# Editing a nanobody against fructose 1,6-bisphosphatase

A tryptophan, with its broad two-ring side chain, sits on a strand at the site considered here. The target is a bacterial fructose 1,6-bisphosphatase, possibly just one domain of it, and the binder is a 117-residue nanobody. All structures and binding effects here are computed, not measured in a laboratory.

Target sequence: MTRSHLSLPLRRPSVRRATATLAAVALAGSLLAGCASSPAAGAATPTPTPTPTASIAFDSVFTYDGSQTLTSEVADQLEVRLELWADEPKRTLEWTPDNPKSFGFAVNVYDHRVDEKAVLEQKRRVYISAISITSQTSQTSGQVSQPFQFTADPRTLVPTDTLRSDQGLLLNSYQGGLLVPSTTIAQLPADTYGLTLQFAMTVTVEGAAAGGAFTQQTVYQTVPIAIAPAA

Starting nanobody: EVQLVESGGGLVQPGGSLRLSCAASGGTFSKSAMGWFRQAPGKEREFVAAIVPSPGYKAYADSVKGRFTISADNSKNTAYLQMNSLKPEDTAVYYCAKMDSDLRYDWGQGTLVTVSS

Numbering runs sequentially along each chain, without an antibody scheme. Every edit is made to the nanobody's best version so far, called the working design, and falls in one of its binding loops, CDR1 to CDR3.

## V52L, S101R and Y105W

What do larger side chains in CDR2 and CDR3 do? Together they bring a large predicted loss. Originally V52 rests against the target's L179 and P181, S101 grazes its S182, and Y105 meets its P159. The variant cannot be placed reliably on the target, and no single edit can be blamed. The starting nanobody remains the working design.

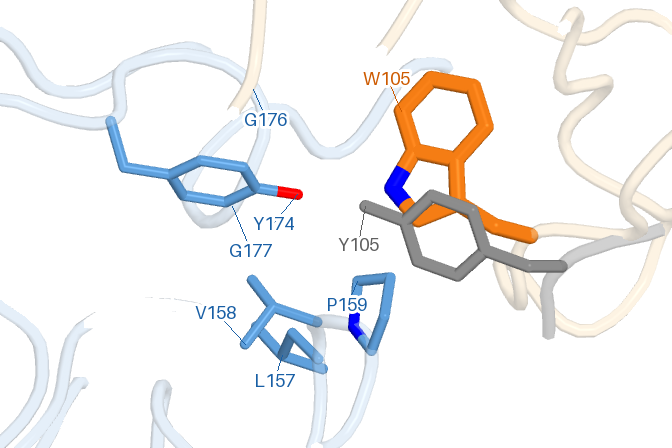
Y105W is overlaid on the earlier pose, with the old side chain gray, the new one orange and target residues, including L157, V158 and P159, blue. Here and below, any dashes link polar atoms that lie close in one sampled model; a bond that most other predictions lack is treated as absent in the text.

## A33F, S101N and L103V

How does a new CDR1 ring fare alongside two CDR3 edits? The set is predicted to diminish binding sharply and is dropped. A33 lies against the target's P181, and L103 against its L157 and V180. Phenylalanine might crowd the first patch while valine falls short of the second, but no dependable pose is available to check this.

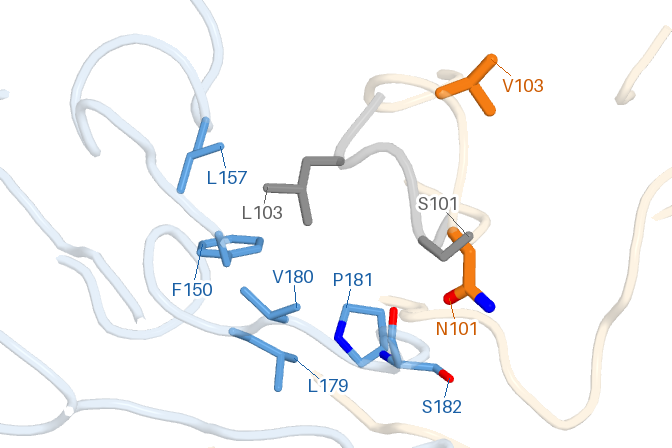
L103V and S101N are overlaid on the earlier pose near target L157, V180 and S182.

## Y57V

What happens when this CDR2 tyrosine becomes valine? A large loss is predicted, so Y57 stays. Its ring contacts the target's W85, A106 and L179, and it hydrogen-bonds to target N108. Valine is hydrophobic but has neither the reach nor the hydroxyl, which may explain why the model finds no clear fit.

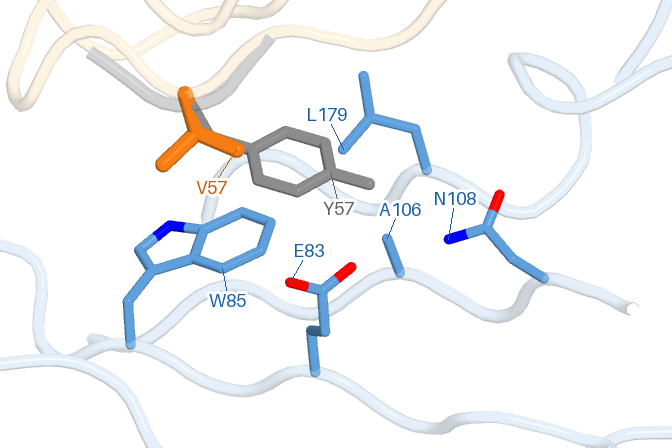
Y57V is overlaid on the earlier pose among target W85, A106, N108 and L179.

## T28S, K58P and M99L

What comes of one edit in each loop? Predicted binding falls steeply, and none is kept. T28 and K58 have no steady target partner, while M99 touches the target's P181. Proline could distort the CDR2 backbone, but with an uncertain pose and simultaneous edits, the cause stays open.

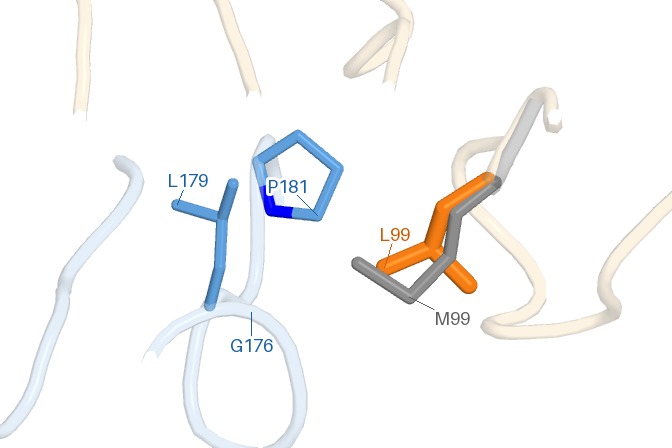
M99L is overlaid on the earlier pose beside target G176, L179 and P181.

## S101N

How does this CDR3 edit behave alone? It gives a large predicted loss, with no trustworthy pose, and is discarded. S101 only brushes the target's S182, so the contacts do not explain the drop. The earlier design containing S101N therefore says little about A33F or L103V.

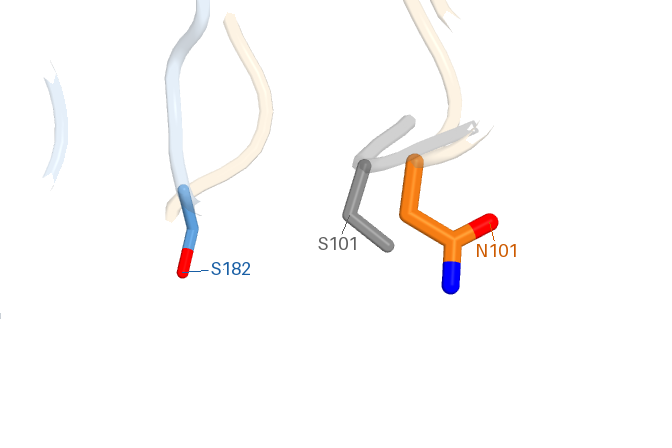
S101N is overlaid on the earlier pose next to target S182.

## Y57T

Can threonine stand in for the CDR2 tyrosine? It is predicted to diminish binding greatly, and Y57 is retained. The variant's placement is unresolved. Threonine has a hydroxyl, but its short side chain probably cannot cover the target's W85 or reach its N108.

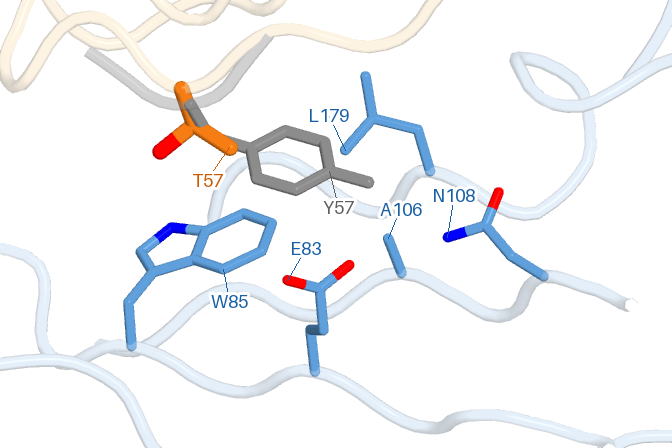
Y57T is overlaid on the earlier pose facing target W85, A106 and N108.

## A33M, P55L and A59Q

What do longer side chains across CDR1 and CDR2 bring? The result is a heavy predicted loss, and all are set aside. A33 and P55 sit against the target's P181 and W85 respectively, and A59 skims its Q175. Crowding is plausible, though the model offers no reliable arrangement to show it.

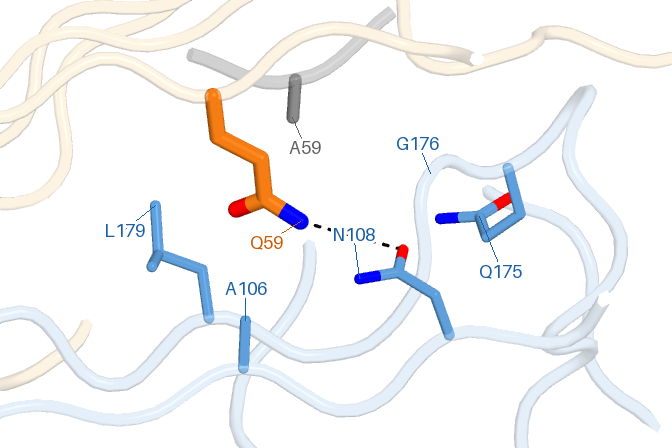
A59Q is shown with target N108, Q175 and G176.

## Y57M

How does flexible methionine compare with the CDR2 tyrosine? It is predicted to bind far more weakly, so the working design is unchanged. Like valine and threonine, it yields no settled pose. All three lack an aromatic ring, suggesting that the patch around target W85 favors tyrosine's flat face, its far-reaching hydroxyl, or both.

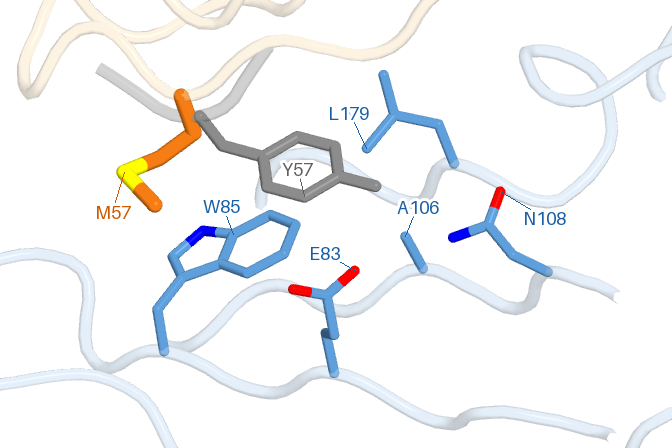
Y57M is overlaid on the earlier pose amid target W85, N108 and L179.

## S54Y, P55F and M99I

What follows from two new rings in CDR2 and a branched residue in CDR3? A large predicted loss follows, and the edits are dropped. S54 lightly touches the target's D87, while P55 meets its W85 and M99 its P181. Adjacent rings may be too bulky here, but the pose is uncertain and M99I could contribute.

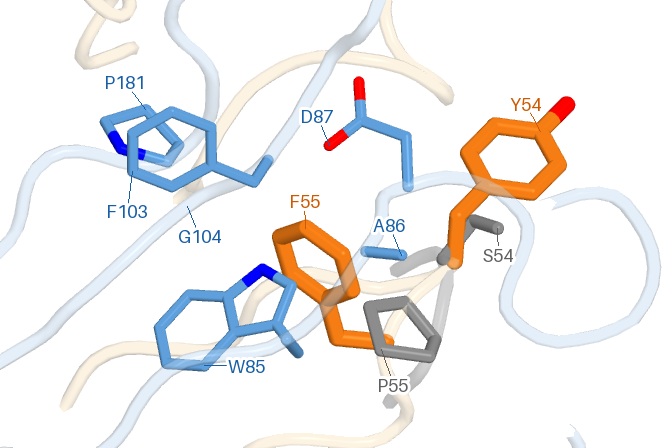
P55F and S54Y are overlaid on the earlier pose by target W85, A86 and D87.

## Y105W

What does tryptophan do by itself in CDR3? It is predicted to boost binding and enters the working design. Where Y105 contacted the target's P159, W105 covers both V158 and P159 and hydrogen-bonds to the backbone of target L157, in a shifted pose. The wider ring and its NH donor plausibly suit this stretch. The first design's loss thus probably involved V52L, S101R or the combination.

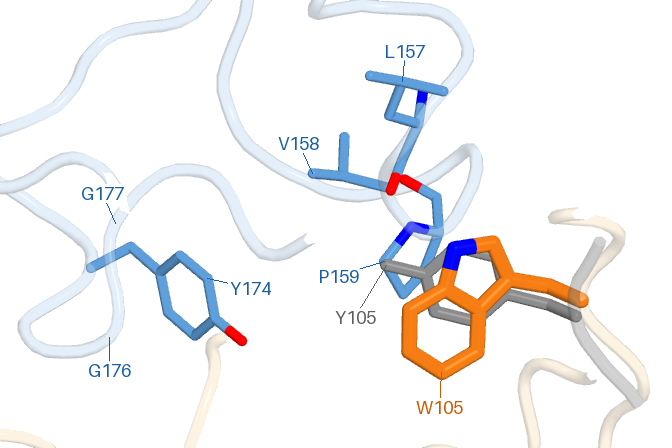
Y105W is shown beside target L157, V158 and P159.

## P55M, A59S and W105Y

What if tyrosine returns along with two CDR2 edits? Predicted binding drops sharply, and the working design keeps W105. Before the edits, P55 nestles against the target's W85 and P89, and A59 grazes its G176. Afterward no placement is convincing. Since the starting nanobody has a defined pose with Y105, suspicion falls on the CDR2 pair, though neither is isolated.

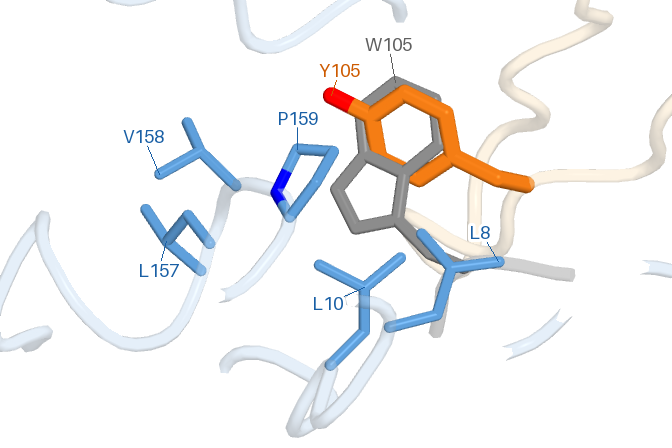
W105Y is shown with target L157, V158 and P159.

## K31S, P55S and M99L

How do serines in CDR1 and CDR2 combine with leucine in CDR3? They produce a predicted gain, and all three carry forward. S31 gives up lysine's hydrogen bond to target S102, and S55 keeps contact with target W85 but not P89. L99 reaches the target's L179 as well as P181, and as the pose shifts, S101 settles against target S182.

Better hydrophobic packing may outweigh the lost contacts, but the credit belongs to the set. M99L appeared earlier in a predicted loss, a reminder that a group's outcome need not describe each member.

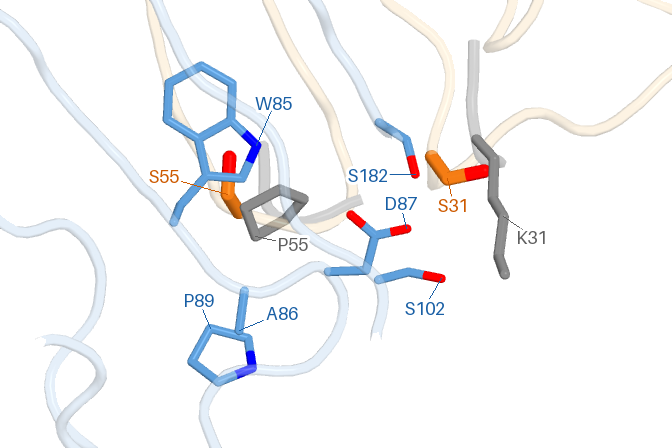
P55S and K31S are shown with target W85, D87, P89 and S102.

## D102Y

What does trading a CDR3 acid for an aromatic residue do? It brings a large predicted loss and is not kept. The binder's D102 has no stable target partner and the variant has no reliable pose, so contacts give no explanation. An altered loop shape is one possibility.

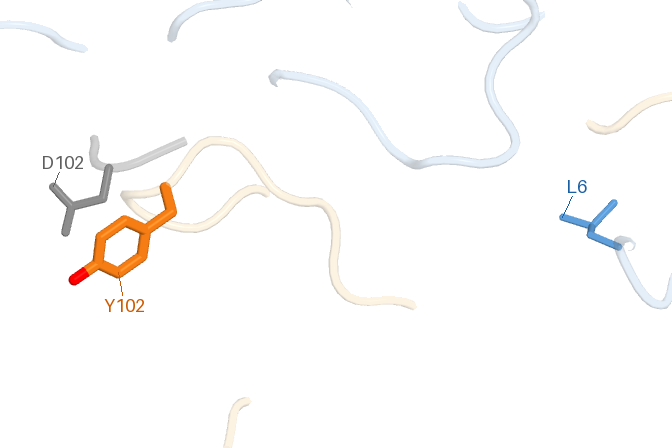
D102Y is shown with target L6.

## S31K, D102E and W105Y

What results from two reversions and a longer CDR3 acid? The trio is predicted to boost binding and becomes the working design. K31 regains its hydrogen bond to target S102 and leans on target S182. Y105 lies against the target's V158 and P159. E102, unlike tyrosine, preserves the negative charge, though it still has no steady partner.

The pose shifts too. Framework F47 gains a backbone hydrogen bond with target Y174, and D62 comes against target E116. Y57 switches its hydrogen bond from target N108 to E83 and leaves L179, while S101 loses its packing against target S182. The gain may reflect this overall reseating.

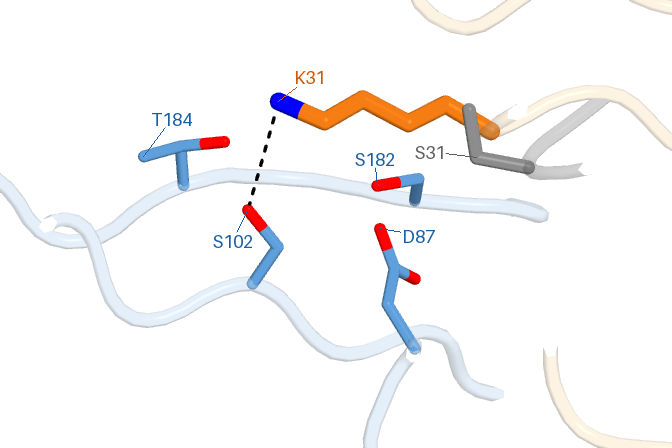
S31K is shown with target D87, S102, S182 and T184.

## L99V

What does shortening this CDR3 side chain by one carbon do? It is predicted to diminish binding greatly, so L99 stays. Valine still touches the target's P181 but loses L179, suggesting that reach matters. The shifted pose adds contacts, including a hydrogen bond from D62 to target S173 and packing of W107 against target P159, but they evidently do not compensate.

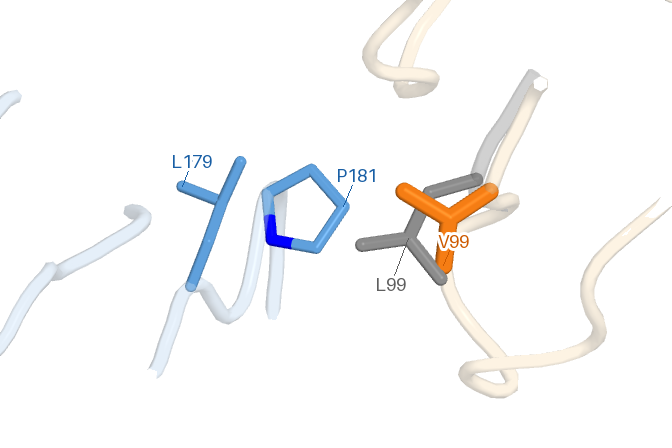
L99V is shown beside target L179 and P181.

## The resulting nanobody and its target

The best design overall is the one produced by S31K, D102E and W105Y. After those reversions, it differs from the start only by P55S, M99L and D102E. It shows a large predicted gain over the start, and its interface is modelled with confidence.

Final sequence: EVQLVESGGGLVQPGGSLRLSCAASGGTFSKSAMGWFRQAPGKEREFVAAIVPSSGYKAYADSVKGRFTISADNSKNTAYLQMNSLKPEDTAVYYCAKLDSELRYDWGQGTLVTVSS

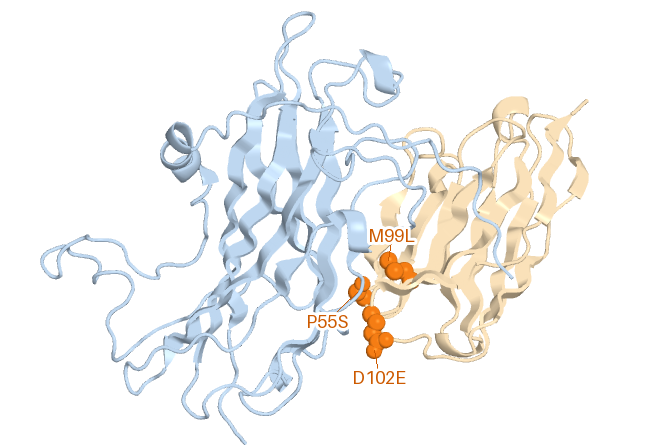
The final complex shows the target in pale blue and the binder in pale orange, with S55, L99 and E102 as orange spheres.

The predictions favor a binder that covers the target's W85 and its hydrophobic run from L179 to P181. That means tyrosine at binder position 57 and leucine's reach at 99, supported by A33, V52 and L103. An aromatic residue at 105 covers target P159, with both tyrosine and tryptophan appearing in predicted gains.

Around this center, the final model uses polar partners. Small S54 and S55 hydrogen-bond to the backbone of target D87, K31 bonds to target S102, and the F47 backbone pairs with that of target Y174. Framework R45, D62 and K65 form salt bridges with the target's D161, K123 and E116 respectively.

The predictions most clearly disfavor valine, threonine or methionine at binder position 57, valine at 99, asparagine in place of S101 and tyrosine in place of the acid at 102. Extra bulk at 33 and 55 also looks unfavorable, though that evidence comes only from combined edits.